# Binding the mixed helix and loop surface of ThiF

A tryptophan in a loop near the C-terminus was the most distinctive residue of this site on the thiamine biosynthesis protein ThiF from Nocardioidaceae. Around it lay glycine-containing loops, helical segments and several acidic side chains. The binder was a 63-residue minibinder that faced them with four strands.

Target sequence: MDLLRPGLHVVRRDDRHLQIGLDPPWRVVVPDDPDVQAVLDDLVAGRAPSPATHAGHRALRDLRAAGMLGPAVAPLPTAAVAVVGDARPTGEVVRLLRAADVSPAPLEEADLAVVVSSGEPPRDLVDDRVRAGQAHLVVGAGPRGFRVGPFIEPGATACLRCVDAHLAERDPRRGVVVEQLAGRAAAPDDALLEALALTWAVRDVLRYLTGAVPSTWSATVRLDLDLDPDRREWSRHPHCGCAWDALGATDRAVSGE

Starting binder: MKIFIFELPNRIRIRFIFKDEEEFKEIAEELIREFKGNKNYFLFSNEYKDEYYIIFILRLKER

A model of the two together, with the target as the first chain:
């Protein structure tokens, strides 16, 4: 059963018409007749509409075609999400998740982990998630700002070591430098930019939990004070050593929803 | 064996953790046999610290 999407209102356009939405193409104009009003009243109240006339049926059809109806929202599945990393941003991610009705869980029992660093992410922690087959989202930072991603499905997506391997093709000494930077603070202490990056990460967690594809699925998004997000996709790297064997279908089909 | 089942609107993701290699092989072979010909499943395996891991993902028609 489809219901009116949240945030939409029925308003008067003129003496003969009602309107939902404001500007094309996200606008529907319907006649102000009793059956159409009854349909809209049901939709606003979250009840199944019962159109009785051609006008009522057409109003529903127009609303559906404009993307203004959606399935009744089911509760999020009970999901065990863990948040680990640097204490302050970890605390902020936990607060954001709880505001979305997602309770934190212990790392070893979680379905999904969020690994948060104010610098280069600690490779040991991330490697352990990959080896254990645990889905995870990485947040890191550098002097220019924050990087959200990759969102990692072990075996299917690029992992952080895949990204390292790609970047090392241009700089063979990069790995030695990363080993020295991991776990150290790197971004300037900018609370607003951090909040933006952590909120982006939590929105991607929610996308995953609701069946949508995270913006950082096998990709990174760089966020800095220019406020012009830079997204880069990453493929799995043959030399990353992340050791998951495919035993059936290809991993590309998991990401191609 | 430990099993973590994560049901999403568009997929079921199951993570298996085994301490016994023979149990791991049996489950892997059964999953491959059961879903032979299905184009909506993915199966991955790994071995780490004397444990064996399977990730099984089955895509669902959303809704």
């Amino acid at each position: 059963m489809d219901l009116l999407r949240p945030g939409l209102h029925v308003v008067r356009r003129d003496d003969r018409h009602l309107q939902i939405g404001l500007d094309p193409p996200w606008r529907v104009v319907v006649p102000d007749d009793p059956d159409v009003q009854a349909v809209l009243d049901d939709l606003v109240a979250g009840r199944a509409p019962s159109p009785a006339t051609h006008a009522g049926h057409r109003a529903l059809r127009d609303l559906r075609a404009a993307g203004m109806l959606g399935p009744a929202v089911a509760p999020l599945p009970t999901a065990a999400v863990a948040v680990v990393g640097d204490a302050r941003p970890t605390g902020e991610v936990v607060r954001l998740l709880r505001a979305a009705d997602v309770s934190p869980a212990p790392l070893e029992e979680a379905d999904l982990a969020v690994v948060v660093s104010s610098g280069e992410p600690p490779r040991d922690l991330v490697d352990d998630r990959v080896r254990a087959g645990q889905a995870h989202l990485v947040v890191g930072a550098g002097p220019r700002g924050f990087r959200v991603g990759p969102f990692i499905e072990p075996g299917a997506t690029a992992c952080l070591r895949c990204v390292d391997a790609h970047l090392a093709e241009r700089d063979p000494r990069r790995g030695v430098v990363v080993e020295q930077l991991a776990g150290r603070a790197a971004a300037p202490d900018d609370a607003l930019l951090e909040a933006l990056a952590l909120t982006w990460a939590v929105r991607d967690v929610l996308r995953y939990l609701t069946g949508a594809v995270p913006s950082t699925w096998s990709a990174t998004v760089r966020l800095d004070l220019d406020l012009d997000p830079d997204r880069r996709e990453w493929s799995r790297h043959p030399h990353c050593g992340c050791a998951w064997d495919a035993l059936g279908a290809t991993d590309r089909a998991v990401s191609g929803e | 064996m430990k099993i973590f089942i994560f049901e999403l609107p568009n997929r079921i993701r199951i993570r298996f953790i085994f301490k016994d290699e023979e149990e791991f092989k049996e489950i892997a072979e059964e999953l491959i046999r059961e879903f032979k010909g299905n184009k909506n499943y993915f199966l991955f395996s790994n071995e780490y610290k004397d444990e064996y891991y399977i990730i099984f993902i089955l895509r669902l028609k959303e809704r």

Every structure and binding outcome here was computed, and none was measured.

The target's tryptophan, Trp244, initially touched binder residues Phe44, Asn46, Tyr53 and Ile55. The binder's first strand lay against target Tyr208 and Leu209, its second reached Glu153, and its third ran alongside Asp245 to Leu247. Each trial made one or more replacements in the parent, meaning the best design up to that point.

## The third strand and its neighbours

Trial 1 introduced F6N+L43V+I55T, and predicted affinity worsened greatly. In the parent, Phe6 had rested against target Ala79, Asp111, Tyr208 and Leu209. Leu43 had paired backbones with target Leu247, and Ile55 had covered Gly133, Pro154 and Trp244. The variant could not be placed reliably. Lost nonpolar surface was a plausible cause, though no single replacement could be blamed.

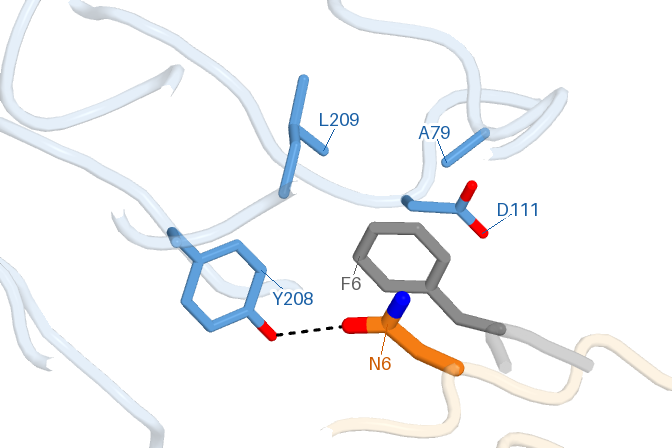
F6N near target Ala79, Asp111, Tyr208 and Leu209, with the old side chain gray, the new one orange and target residues blue. The close-ups each come from a single predicted structure, whose polar contacts are dashed; the text counts only contacts that most of the models share.

In trial 2, N46R severely impaired predicted binding. The binder's Asn46 had hydrogen-bonded to the backbone of target Arg131 and touched Trp244. With arginine there, no dependable complex emerged. A long, charged side chain may have been unable to reproduce the close approach of a short amide.

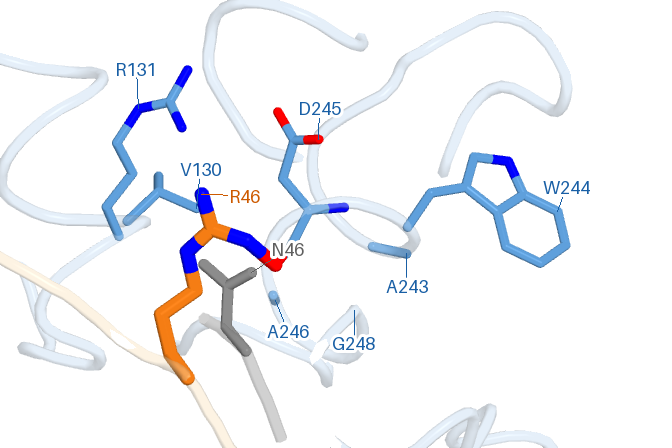
N46R with target Val130, Arg131, Trp244 and Asp245.

The F44W variant of trial 3, modelled with the target, was seemingly a stronger binder. Phe44 had touched target Gly155, Ala156, Trp244 and Ala246. Trp44 lay over Pro154 and Gly155 and hydrogen-bonded to the backbone of Trp244. Binder Ser45 gained hydrogen bonds to target Asp245 and Leu247, while binder Arg15 lost its packing against Gly133. An indole offers both a broad face and an NH donor, which probably suited this exposed stretch of backbone. F44W was carried forward.

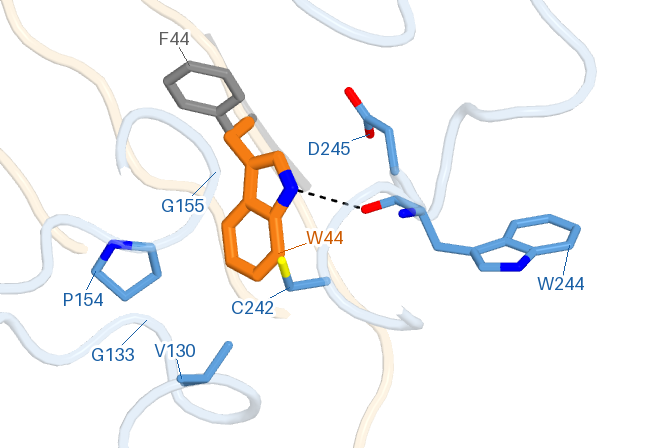
F44W with target Gly133, Pro154, Gly155 and Trp244.

Built into the new parent, S45N+E47N+Y48N loosened predicted binding drastically in trial 4. Ser45 had been hydrogen-bonded along target Asp245 to Leu247, and Glu47 had only brushed Ala246. Tyr48 had bonded to target Asp128 and leaned against Arg131. The variant had no trustworthy placement. Either disturbing the serine's bonds or removing the ring could have been responsible.

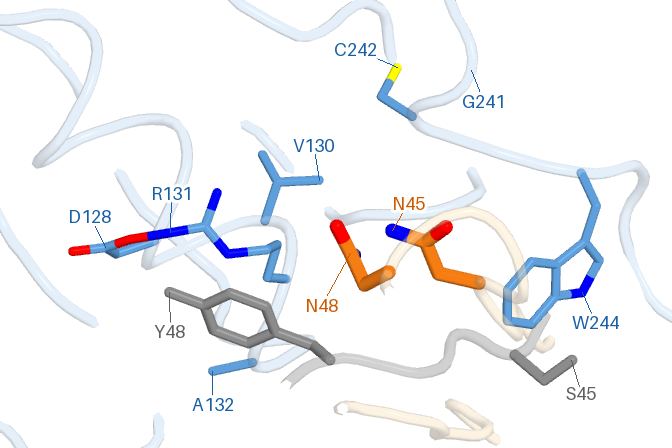
S45N and Y48N with target Asp128, Arg131, Ala132 and Trp244.

Trial 5 combined L8F+W44F+R59Y, and computed affinity fell below the parent's. Phe8 met target Tyr208 and Leu209 just as leucine had, while Tyr59 let go of arginine's faint contact with Glu257. Phe44 gave up Pro154 and the bond to the Trp244 backbone. The binder shifted, and its Ser45 lost hydrogen bonds to Asp245. Undoing F44W probably contributed, given trial 3, but the other replacements were not separated from it.

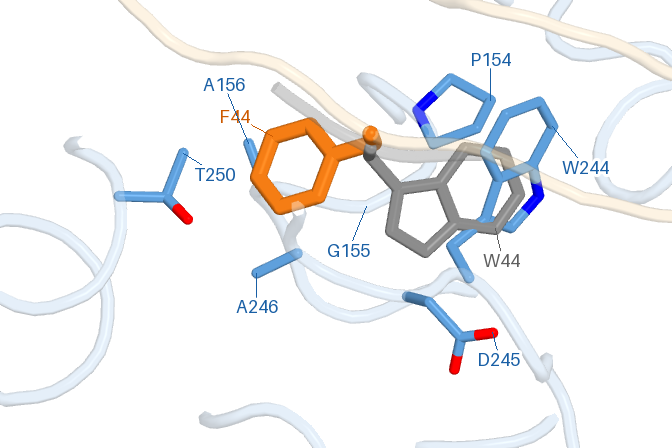
W44F with target Pro154, Gly155, Trp244 and Ala246.

## The acidic edge and the Arg131 helix

With F4R in trial 6, predicted affinity was roughly maintained. The binder's Phe4 had only grazed target Glu108 and Glu109. Arg4 formed a salt bridge with Asp111 and a hydrogen bond to the Glu109 backbone, but binder Trp44 lost its bond to Trp244. That loss, or the cost of taking charged groups out of water, may have offset the new pairing. The parent kept Phe4.

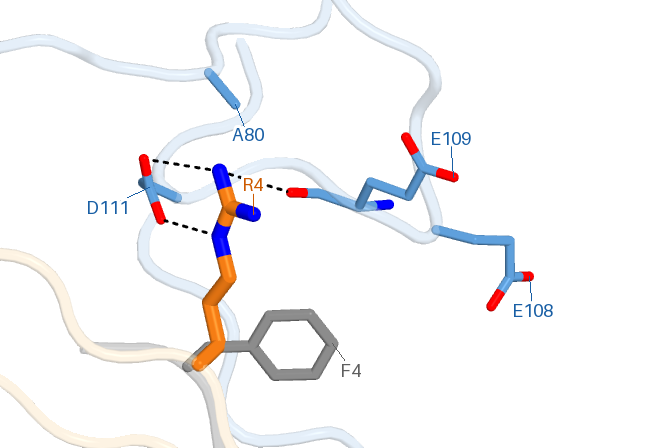
F4R with target Glu108, Glu109 and Asp111.

Y48H, in trial 7, was predicted to impair binding badly. Tyrosine had reached target Asp128 with a hydrogen bond and lain against Arg131, whereas the histidine variant found no reliable position. The smaller, more polar ring may have covered this helix too poorly. This result alone could not distinguish lost packing from the lost hydrogen bond.

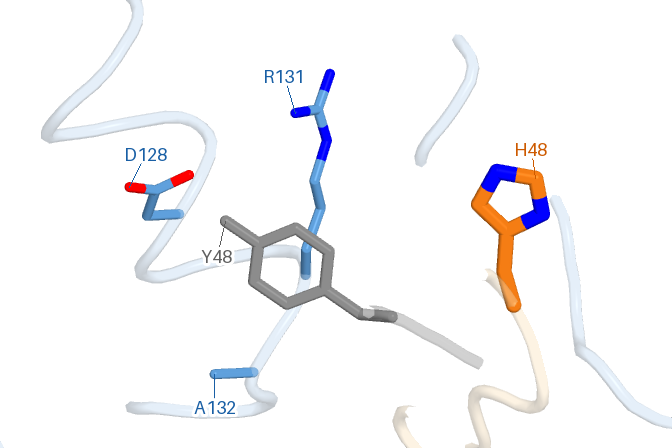
Y48H laid onto the parent's pose, beside target Asp128, Arg131 and Ala132.

The N46Y variant of trial 8 appeared a far weaker binder in the model. Asn46 had supplied a hydrogen bond to the backbone of target Arg131, and with tyrosine the complex could not be modelled with confidence. Both a large charged residue and a large neutral one had now fared badly here, suggesting a need for asparagine's size and bonding geometry.

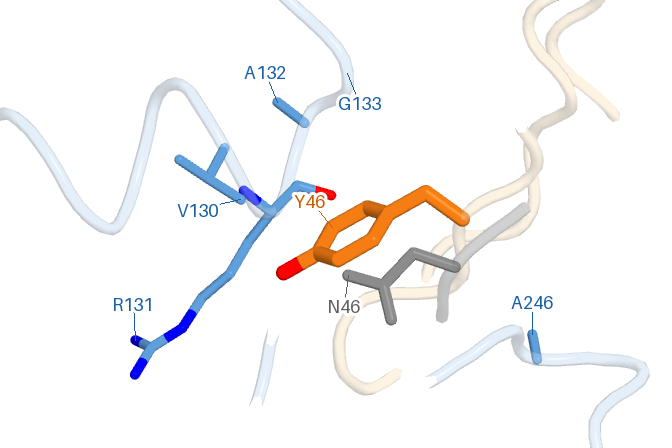
N46Y laid onto the parent's pose, beside target Val130, Arg131, Ala132 and Gly133.

Made in the same parent, Y48F largely preserved predicted binding in trial 9. Phe48 could not hydrogen-bond to target Asp128, but it rested against Asp128, Arg131 and Ala132. The hydroxyl thus seemed dispensable. Together with the histidine result, this pointed to the six-membered aromatic ring as the useful feature. The parent retained Tyr48.

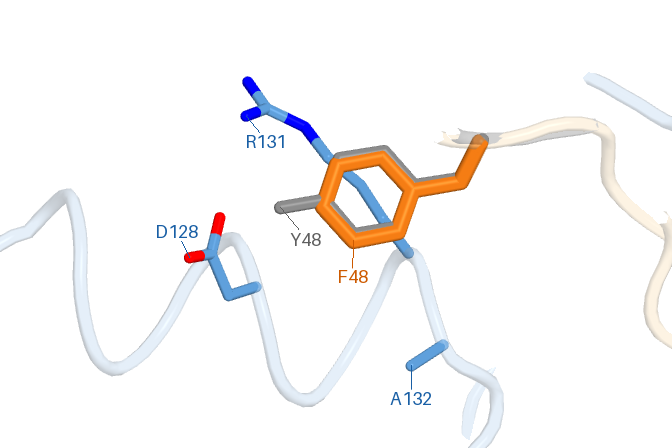
Y48F with target Asp128, Arg131 and Ala132.

## The Leu209 patch and the flanking loops

Trial 10 tested F6W, which lowered computed affinity sharply. Trp6 kept phenylalanine's contacts with target Ala79, Asp111, Tyr208 and Leu209, and added Leu112. However, the binder moved, and its Trp44 and Ser45 lost hydrogen bonds to the target's Trp244 to Ala246 segment. The larger ring apparently fitted only by displacing the binder, so a local gain came at a cost elsewhere.

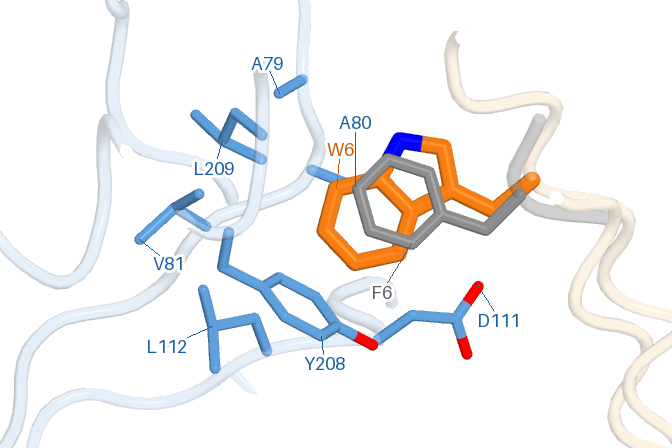
F6W with target Ala79, Asp111, Leu112, Tyr208 and Leu209.

After F42N+S45L+I57T in trial 11, predicted affinity worsened. Phe42 had covered target Gly155 and Ala156, but Asn42 only skimmed Val254 and Ser255. Leu45 exchanged serine's hydrogen bonds for a faint touch on Arg252, and Thr57 lost isoleucine's contact with Glu153. In the shifted complex, binder Phe6 left Tyr208 and Leu209, and binder Arg13 lost its bond to Gly133 while pairing with Asp111. The replacements together seemed to remove supports that had held the binder in register.

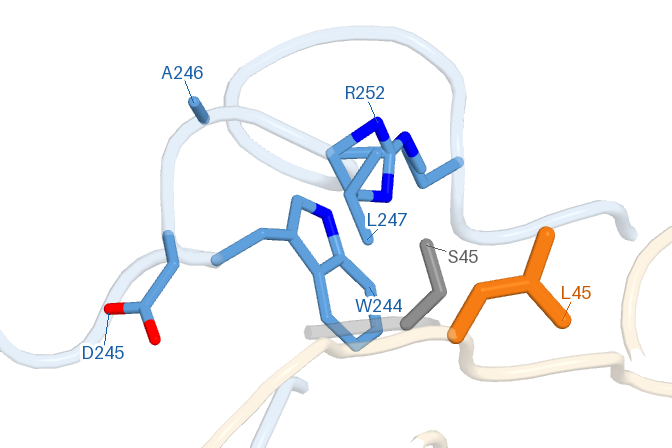
S45L with target Asp245, Ala246, Leu247 and Arg252.

In trial 12, F4R+P9T+W44Y greatly impaired modelled binding. The parent's Phe4 had been marginal, Pro9 had sat against target Thr210 and Gly211, and Trp44 had covered Pro154 and Gly155. No credible pose remained. Because F4R alone had been about neutral, suspicion fell on the loss of the loop-stiffening proline, the indole, or both.

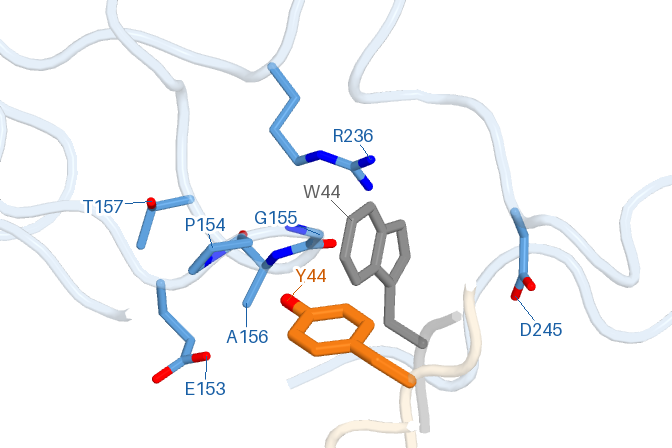
W44Y laid onto the parent's pose, beside target Pro154, Gly155, Ala156 and Asp245.

The F4E variant of trial 13 was, by prediction, a much weaker binder. Phenylalanine had made only light contact with target Glu108 and Glu109, so lost packing hardly explained why the variant could not be placed. Repulsion from those glutamates and nearby Asp111 was more likely, and it fitted the tolerance of both a neutral and a positive residue here.

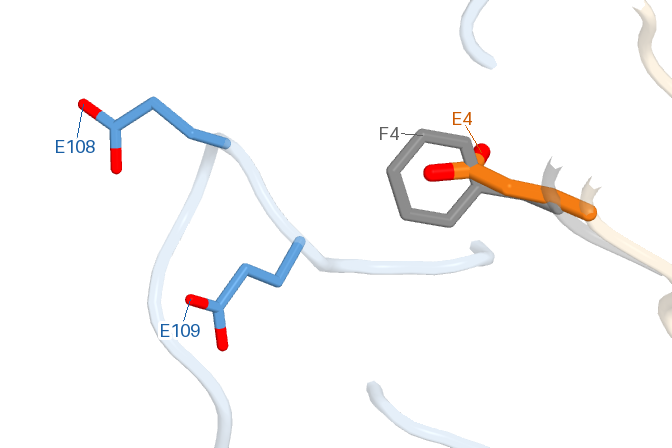
F4E laid onto the parent's pose, beside target Glu108 and Glu109.

Y41L loosened predicted binding in trial 14. The binder's Tyr41 had just reached target Ser255, and Leu41 was similarly tenuous against Ala253. Elsewhere, binder Pro9 lost contact with Gly211. These small differences did not clearly account for the decline.

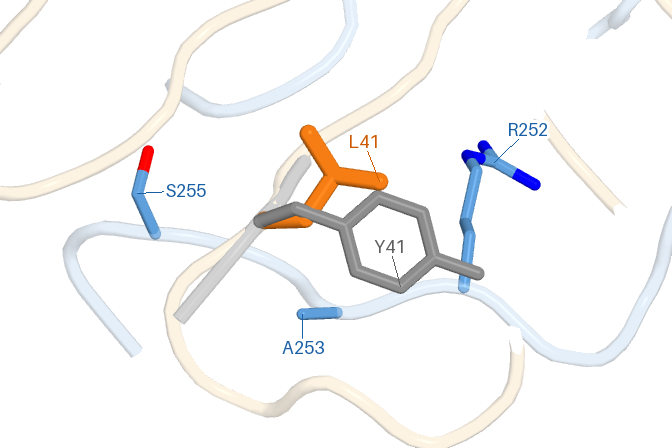
Y41L with target Arg252, Ala253 and Ser255.

## The Glu153 contact and the first and third strands

Trial 15 introduced R13W, and expected affinity dropped steeply. The binder's Arg13 had formed a salt bridge with target Glu153 and a hydrogen bond to the Gly133 backbone. The tryptophan variant yielded no convincing complex. A rigid, uncharged indole presumably could not replace a flexible side chain that served both an acid and a backbone carbonyl.

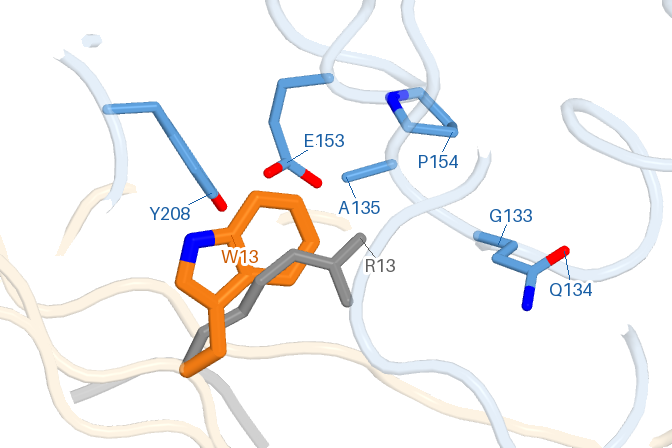
R13W laid onto the parent's pose, beside target Gly133, Gln134, Glu153 and Pro154.

With F6L+L8M+S45A in trial 16, predicted affinity improved. Leu6 kept target Ala79, Asp111 and Leu209 but released Tyr208, while Met8 maintained leucine's contacts with Tyr208 and Leu209. Ala45 had no persistent target contact, so serine's hydrogen bonds were gone, as was the bond from binder Trp44 to Trp244. Binder Phe42 gained target Arg252 and Ala253, and binder Arg15 gained Gln134. Less bulk at position 6 may have let the binder settle differently, but no replacement was tested alone. All three were carried forward.

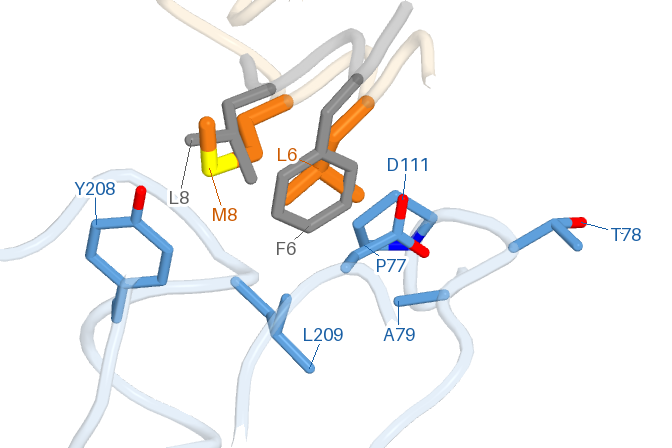
F6L and L8M with target Ala79, Asp111, Tyr208 and Leu209.

## What this surface asks of a binder

The best design overall was that of trial 16, carrying F6L+L8M+F44W+S45A. It was predicted to bind far better than the starting design, with a confidently modelled interface.

Final binder: MKIFILEMPNRIRIRFIFKDEEEFKEIAEELIREFKGNKNYFLWANEYKDEYYIIFILRLKER

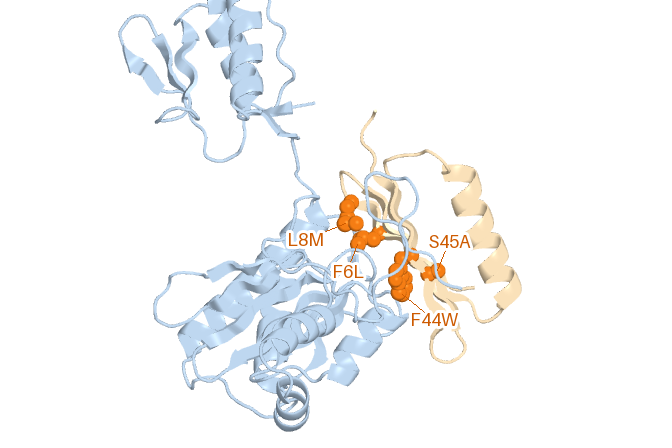
The final complex, with the target pale blue, the binder pale orange and side chains that differ from the start as orange spheres.

The predictions favored tryptophan at binder position 44, over target Gly133, Pro154 and Gly155. Its hydrogen bond to Trp244 was absent from the final design, so its broad face may have mattered more. They also favored Asn46 against the Arg131 backbone, tyrosine or phenylalanine at 48 against the same helix, and Arg13 between Glu153 and Gly133.

Moderately sized nonpolar residues at binder positions 6 and 8 suited the patch around target Leu209, although the support for leucine and methionine came from a combined change. Binder Pro9, Phe42, Ile55 and Ile57 kept their places in the interface and were replaced only within unfavorable combinations. Position 45 could do without hydrogen bonds, at least as alanine alongside Leu6 and Met8.

The predictions argued against long or bulky residues at binder position 46, histidine at 48, tryptophan at 6 or 13, and leucine in place of Tyr41. Beside the target's acidic edge, they allowed phenylalanine or arginine at position 4 and strongly disfavored a negative charge.